The target was a DUF2004 domain-containing protein from Paenibacillus.

Target sequence: MIAIEDFTRYGNCFFTFIYILGNIQYRSGVMFKTACSDEDFKKTFPMIQNTLLWLEQNIESINMLVENNLPPQADLTVFKEQQVVSFSLIINENHDPPEIHLAYGGDGVYLTATIIDKQLDFVGLNEYS

Starting minibinder sequence: MSERKKERQLLSKLIFLINELLEAEDDGENDEEKIEKLAKEIKEIISKYKDLFPFFKDFLKKILK

In silico complex, binder last:
């Protein structure tokens, strides 16, 4: 179970941490849309923890949902060979649920997927420049 | 709706690149070419859309050093 001590502040709005998802270790982040004091982070942490637990419990279902919503130019073979390589939470100001931002790595390309309120918002194909 | 979705798509790309940059900096090999390329791409996105992402101003200073 992830603890508050596992997070390292990086600037006024970002906390980085190492998370294990599906036996793979990832560098991930929590981004606030406004400056976040250590006290504000502590108050928000239970919501962050619950969101990460939900993600862990549902990652297989999420991966299937992403697979079924790939953009036209995405190669299904690349997606199936890649696992989630990164994820981050975006914390909104209005007590809205955190946005979940996933990335699936590939050779020269990567897919991003956004989950809003437990629903898939989009899947995007991106190239490294 | 289209603008908010576009904003979220840009944010997804941005934060993935940030995580990639931080991972590359922690790598014992310190691939300077990769780090510079990631930093440049992050900087281009933030500078192009700076009114949408004012909260990255402090973060951008850190990646420029």
């Amino acid at each position: 179970m992830i603890a508050i001590e596992d997070f390292t502040r990086y600037g006024n709005c970002f906390f980085t941490f190492i998370y294990i998802l599906g036996n793979i270790q990832y560098r991930s982040g929590v981004m606030f849309k406004t400056a976040c004091s250590d006290e504000d982070f502590k108050k928000t942490f239970p919501m962050i923890q619950n969101t990460l637990l939900w993600l862990e419990q549902n990652i297989e279902s999420i991966n299937m949902l992403v697979e079924n919503n790939l953009p036209p130019q995405a190669d299904l073979t690349v997606f199936k060979e890649q696992q989630v390589v990164s994820f981050s939470l975006i914390i909104n100001e209005n007590h809205d649920p955190p946005e979940i931002h996933l990335a699936y790595g590939g050779d020269g390309v990567y897919l991003t997927a956004t989950i809003i309120d437990k629903q898939l918002d989009f899947v995007g194909l991106n190239e490294y420049s | 709706m289209s603008e908010r979705k576009k904003e979220r798509q840009l944010l997804s790309k941005l934060i993935f690149l940030i995580n990639e940059l931080l991972e590359a900096e922690d790598d014992g090999e310190n691939d300077e070419e990769k780090i510079e390329k990631l930093a440049k791409e992050i900087k281009e996105i933030i500078s192009k859309y700076k009114d949408l992402f004012p909260f990255f101003k402090d973060f951008l200073k850190k990646i420029l050093k």

All structures were modeled, and the effects on binding are estimates that no experiment has tested.

The first variant put alanine in place of the binder's Arg8, a first-helix residue that lay against the target's Glu99 and Ile116 and formed a salt bridge with Asp121. Binding was evaluated for this edit, which was predicted to hurt it. Ala8 touched only the target's Phe122. Removing a positive charge between acidic side chains was the likely cost, even though the binder's Arg4 took up a bridge to Asp121.

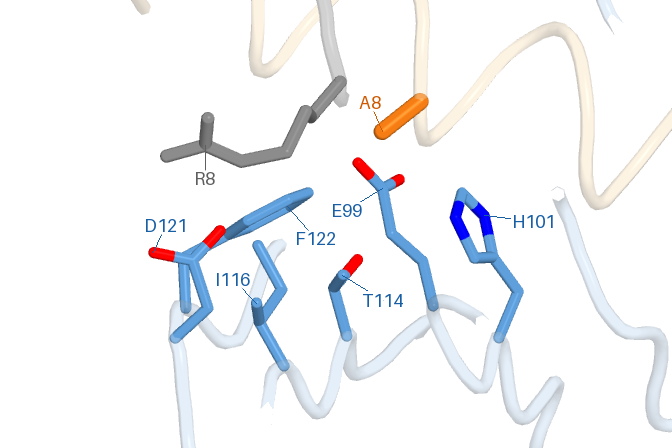
Alanine in place of Arg8 near the target's Glu99, Ile116, Asp121 and Phe122, with the old side chain gray, the new one orange and target residues blue. These views use one predicted model apiece and draw its polar contacts as dashes; the discussion ignores those that don't recur across predictions.

The next variant of the starting design had asparagine in place of Lys5, threonine in place of Ser12 and leucine in place of Glu25. Lys5 had contacted the target's Asp121, Ser12 had hydrogen-bonded to its His101 and Thr114, and Glu25 had no lasting partner. Under these edits, predicted affinity hardly moved, and they were set aside. Asn5 rested on Phe122, Thr12 kept the bond to His101 alone, and Leu25 made no stable contact.

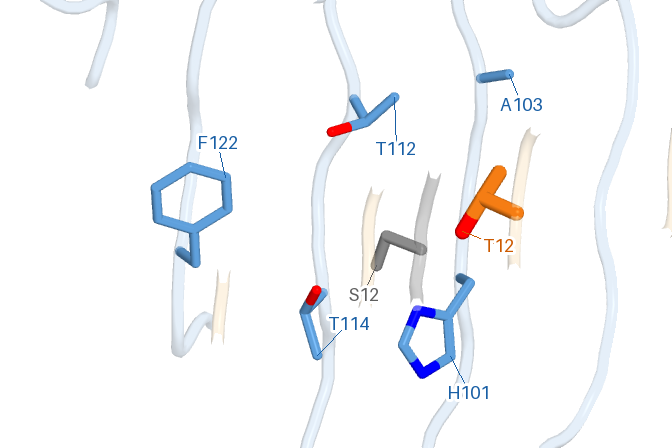
Threonine in place of Ser12, with the target's His101, Thr112 and Thr114.

Leucine was then tried in place of Ile15, which sat against the target's Phe14, Met31 and Ser88. With this edit, the modeled hold on the target tightened, and the variant became the running best. Leu15 gave up Phe14 but reached Ile90 and His101. Leucine branches farther from the backbone than isoleucine, which probably suited this largely nonpolar patch of the target's strands.

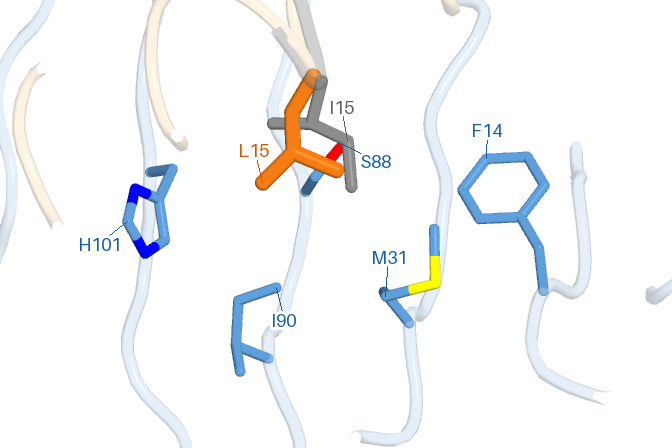
Leucine in place of Ile15 among the target's Phe14, Met31, Ser88, Ile90 and His101.

Phenylalanine in place of Leu17, arginine in place of Glu41 and tyrosine in place of Phe59 came together. The old residues had, respectively, grazed the target's Tyr110, hydrogen-bonded to Ser129 and leaned on Tyr10. In the prediction, the combination neither helped nor hurt binding, and it was not kept. Phe17 settled against Tyr110, Arg41 bonded to the backbone of Tyr128, and Tyr59 moved to Met31, so gains and losses may have balanced.

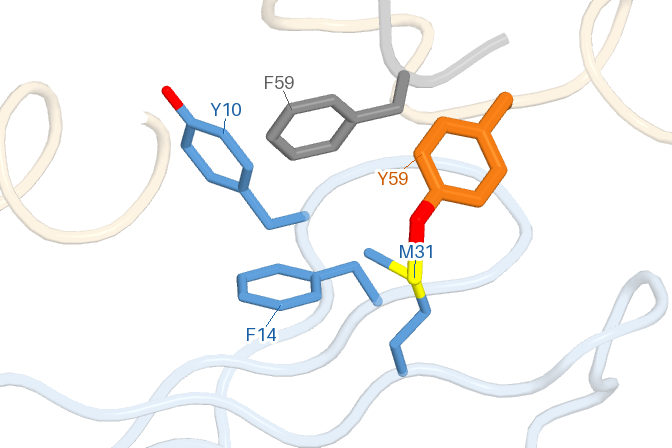
Tyrosine in place of Phe59, with the target's Tyr10, Phe14 and Met31.

Another variant carried lysine in place of Arg8 and histidine in place of Phe16. Arg8 still bridged to the target's Asp121, while Phe16 lay against Ala103, Tyr110 and Tyr128. Computed affinity moved upward, making this the running best. Lys8 kept the positive charge and paired with Glu99. His16 stayed against Ala103 and Tyr110 while adding hydrogen bonds to Ser86 and Tyr128. A polar ring plausibly suited a site bordered by hydroxyl groups, although neither edit was tested alone.

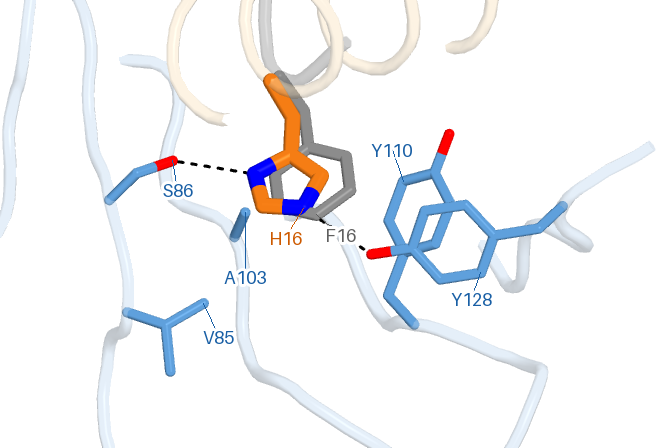
Histidine in place of Phe16, with the target's Ser86, Ala103, Tyr110 and Tyr128.

Next came tyrosine in place of Glu20, glutamine in place of Leu22 and alanine in place of Asp58. Glu20 had hydrogen-bonded to the target's Tyr128, Leu22 had nestled among Tyr10, Phe14, Thr16 and Arg27, and Asp58, on the third helix, had bonded to the side chain and backbone of Asn12. The predicted hold loosened. Tyr20 touched Tyr128 without the bond, Gln22 bonded to Thr16 but left the aromatic rings, and Ala58 only brushed Gly11. Any of these losses could have contributed.

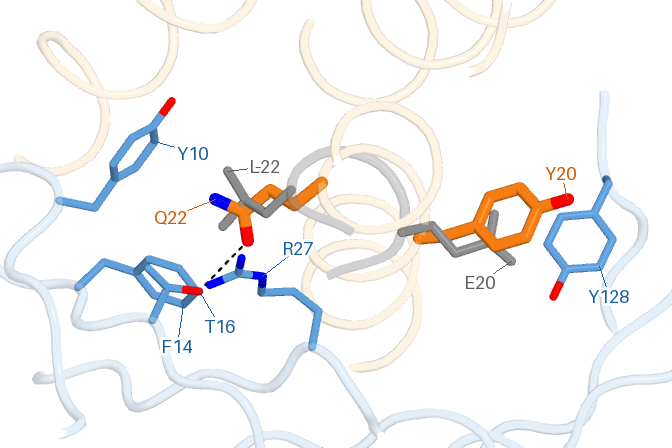
Glutamine in place of Leu22 and tyrosine in place of Glu20, with the target's Tyr10, Phe14, Thr16, Arg27 and Tyr128.

A further variant exchanged acids for amides: glutamine in place of Glu41, the second-helix partner of the target's Ser129, and asparagine in place of Asp58, the partner of its Asn12. The pair was predicted to hurt binding. Gln41 switched to the backbone of Tyr128, and Asn58 scarcely reached Asn12. Since Arg41 had made the same switch in a neutral variant, the lost bonds at position 58 seemed the likelier cause, though this was not isolated.

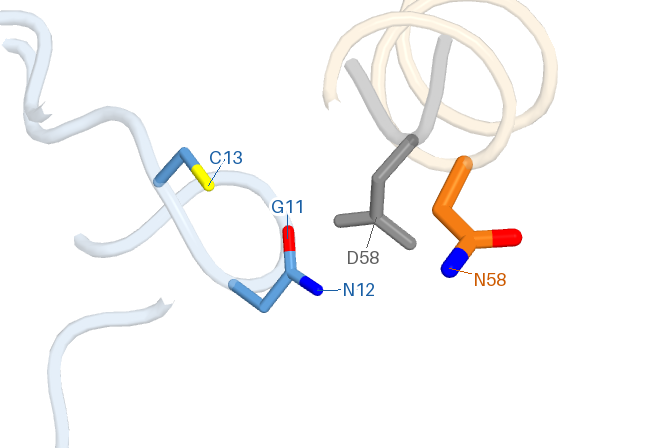
Asparagine in place of Asp58 beside the target's Gly11, Asn12 and Cys13.

Glutamate in place of Lys5 was paired with valine in place of Asn19. Lys5 now rested on the target's Phe122, and Asn19 hydrogen-bonded to Ser88 and the backbone of Phe87. Under these edits, expected affinity stayed about level, and the running best stood. Glu5 still touched Phe122, while Val19 merely lay against Ser28. Asparagine's bonds may have done little more than repay the cost of shedding water.

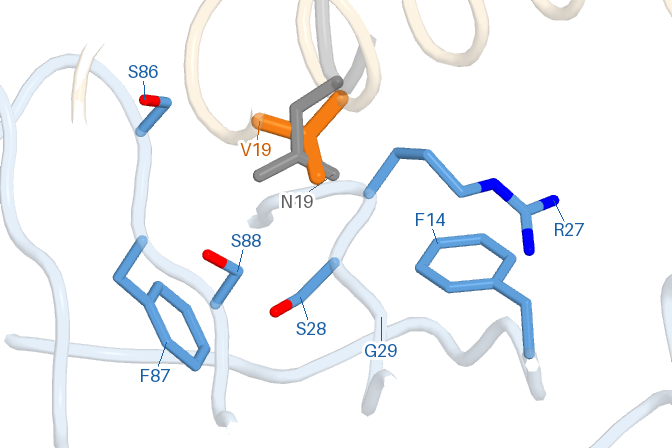
Valine in place of Asn19, with the target's Ser28, Ser86, Phe87 and Ser88.

Glutamine was tried alone in place of Glu20, which touched and hydrogen-bonded to the target's Tyr128. The modeled hold was essentially unchanged, and the edit was not adopted. Gln20 made only glancing contact with Tyr128, suggesting that the original bond was worth little.

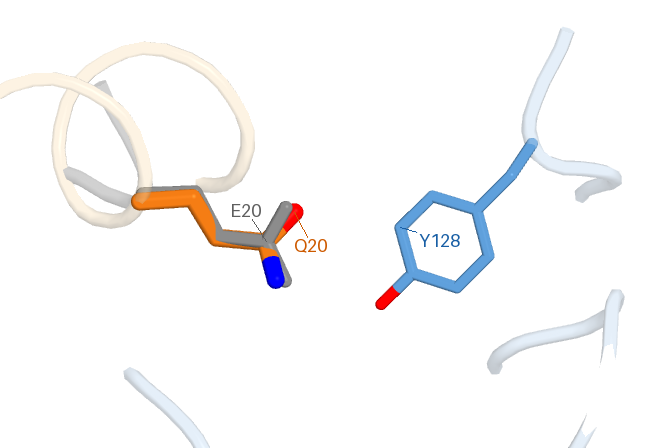
Glutamine in place of Glu20 beside the target's Tyr128.

Methionine in place of Gln9 came with leucine in place of Ile18. Gln9 had lain on the target's Phe122 and hydrogen-bonded to Asn126 and the backbone of Leu125, while Ile18 touched Phe14. When evaluated, the pair hurt predicted binding. Both new residues kept the aromatic contacts, but Met9 lacked the amide needed for the hydrogen bonds. That loss offered a plausible explanation, though Leu18 could not be excluded.

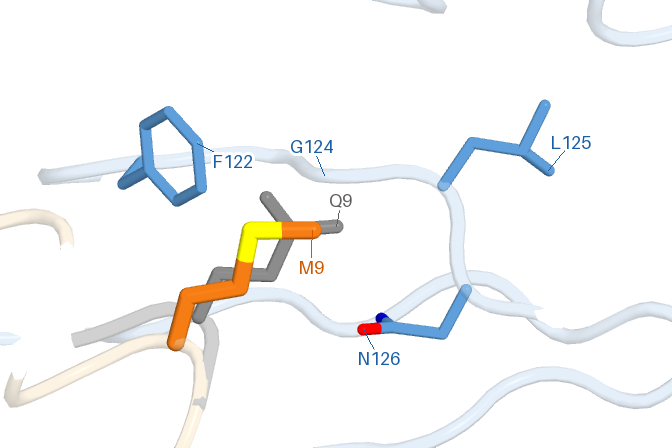
Methionine in place of Gln9, with the target's Phe122, Leu125 and Asn126.

The following variant had glycine in place of Ser12, phenylalanine in place of Ile46 and methionine in place of Phe56. Ser12 had bonded to the target's His101 and Thr114, Ile46 had no regular contact with the target, and Phe56 touched Met31. Predicted affinity rose, and all three edits entered the running best. Gly12 only skimmed His101 and Thr112, Phe46 likewise found no target partner, and Met56 remained on Met31. Elsewhere, the binder's Lys8 switched from Glu99 to Asp121, and its Asn19 gained a bond to Ser86. The helix may have reseated, but the contacts did not clearly explain the gain.

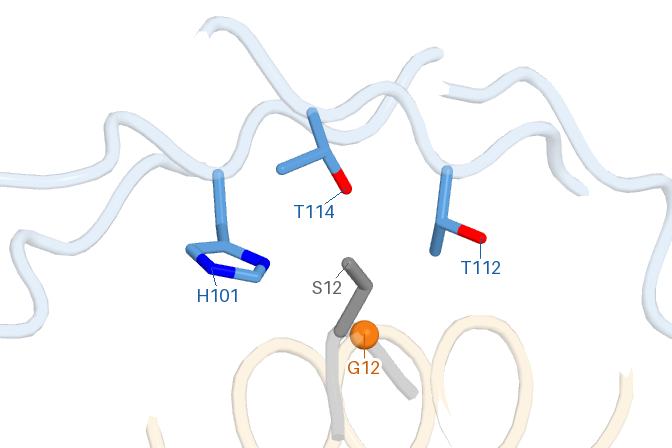
Glycine in place of Ser12, with the target's His101, Thr112 and Thr114.

Valine was then put in place of Leu22, which now lay against the target's Phe14 and Arg27. With this edit, the computed hold loosened. Val22 touched Tyr10, Thr16 and Arg27 but not Phe14, and the binder's Glu23 lost its bond to the backbone of Arg27. The shorter, beta-branched side chain probably fitted less well and disturbed its neighbors.

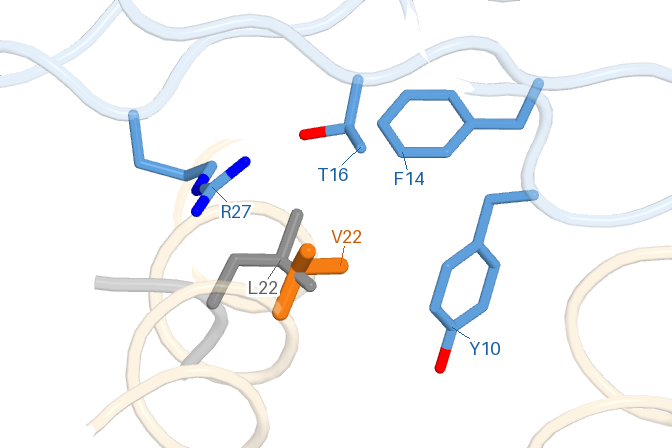
Valine in place of Leu22 among the target's Tyr10, Phe14, Thr16 and Arg27.

Another single edit put glutamate in place of Asp58, which was bonded to the backbone of the target's Asn12. It was predicted neither to help nor to hurt, and aspartate stayed. Glu58 preserved that bond and also touched Gly11. Taken with the alanine and asparagine variants, this suggested that the loop preferred a carboxylate and tolerated either length.

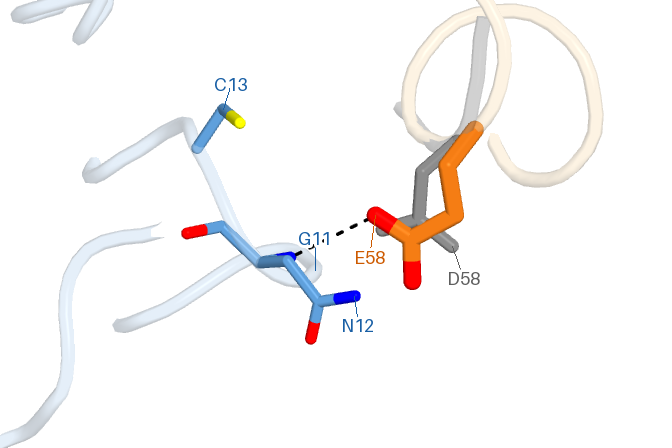
Glutamate in place of Asp58 beside the target's Gly11, Asn12 and Cys13.

Methionine in place of Lys8, phenylalanine in place of Leu15 and asparagine in place of Asp26 were tried together. Lys8 and Asp26 had formed salt bridges with the target's Asp121 and Arg27, respectively, and Leu15 had sat against Ser88, Ile90 and His101. Modeled affinity moved downward. Met8 lay on Thr114 and Phe122, Phe15 added Met31 to leucine's contacts, and Asn26 bonded to Tyr10. Losing the salt bridges was a likely cause, although the larger ring might also have crowded its site.

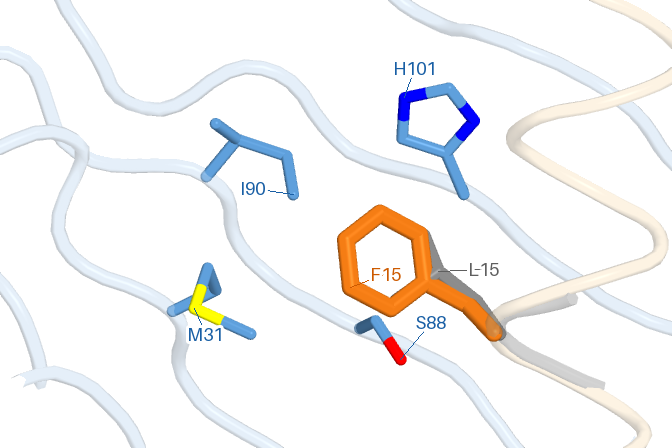
Phenylalanine in place of Leu15 among the target's Met31, Ser88, Ile90 and His101.

The next variant combined alanine in place of Leu11, valine in place of Asn19 and proline in place of Phe59. Leu11 had touched the target's His101, Asn19 had bonded to Ser86, Phe87 and Ser88, and Phe59 had lain against Tyr10, Phe14 and Met31. The expected hold stayed much the same, and the edits were dropped. Ala11 made little contact, Val19 again rested on Ser28, and Pro59 met Tyr10, Cys13 and Phe14. These positions appeared tolerant, even though proline usually disrupts a helix.

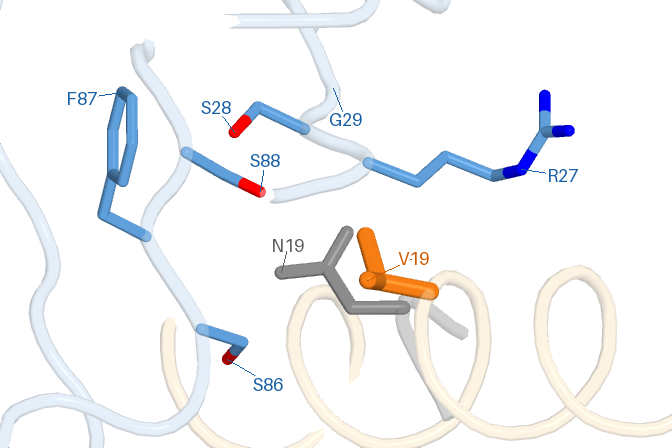
Valine in place of Asn19, with the target's Arg27, Ser28, Ser86, Phe87 and Ser88.

Methionine was also tried by itself in place of Lys8, which bridged to the target's Asp121 and touched Phe122. The edit was predicted to hurt binding. Met8 lay against Glu99 but could form no salt bridge. Because methionine is nearly as long as lysine, this result and the earlier one with alanine pointed to a need for positive charge.

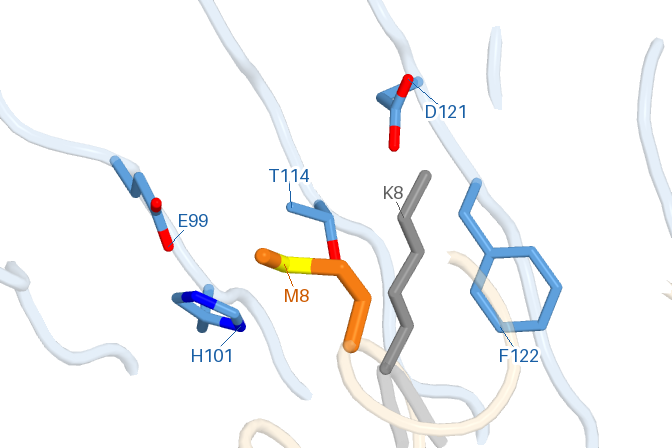
Methionine in place of Lys8, with the target's Glu99, Asp121 and Phe122.

Valine in place of Leu22 was then combined with tyrosine in place of Phe55. Leu22 had contacted the target's Phe14 and Arg27, and Phe55 its Met31 and Lys33. Under these edits, computed affinity fell. Tyr55 kept the same partners, while Val22 again lost Phe14. Valine had been unfavorable alone, so it probably accounted for the decline.

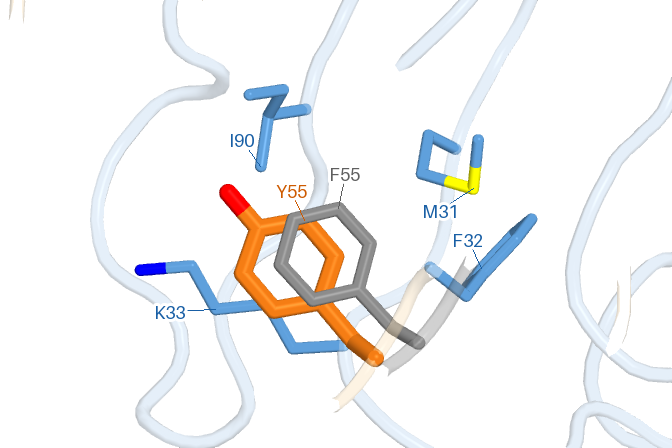
Tyrosine in place of Phe55, with the target's Met31, Phe32 and Lys33.

The best design overall carried lysine in place of Arg8, glycine in place of Ser12, leucine in place of Ile15, histidine in place of Phe16, phenylalanine in place of Ile46 and methionine in place of Phe56. It was predicted to bind far better than the starting design, with a confidently modeled interface.

Final sequence: MSERKKEKQLLGKLLHLINELLEAEDDGENDEEKIEKLAKEIKEIFSKYKDLFPFMKDFLKKILK

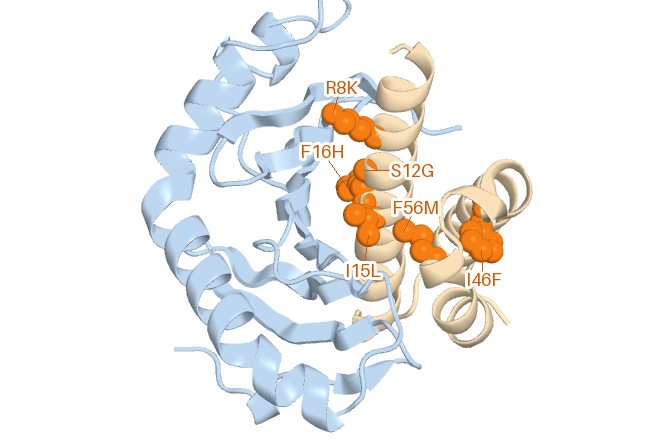
The final complex, with the target pale blue, the binder pale orange and the side chains that differ from the start shown as orange spheres.

The predictions favored a binder whose first helix carried most of the interface along the target's strands. The clearest preferences, from single edits, were a positive charge at binder position 8 near the target's Glu99 and Asp121, leucine over isoleucine at 15 against Ile90 and His101, and leucine over valine at 22 against Phe14 and Arg27.

Combined edits gave less certain support for histidine at binder position 16 between the target's Ser86 and Tyr128, glutamine at 9 beside Leu125 and Asn126, an acid at 58 facing Asn12, and possibly aspartate at 26 opposite Arg27. Gly12, Phe46 and Met56 were favored only as a set, while binder positions 5, 11, 19, 20 and 59 tolerated some substitutions. The changes to avoid, by these predictions, were removing the charge at 8 and shortening the leucine at 22, and probably also giving up the hydrogen bonds at 9 and 58.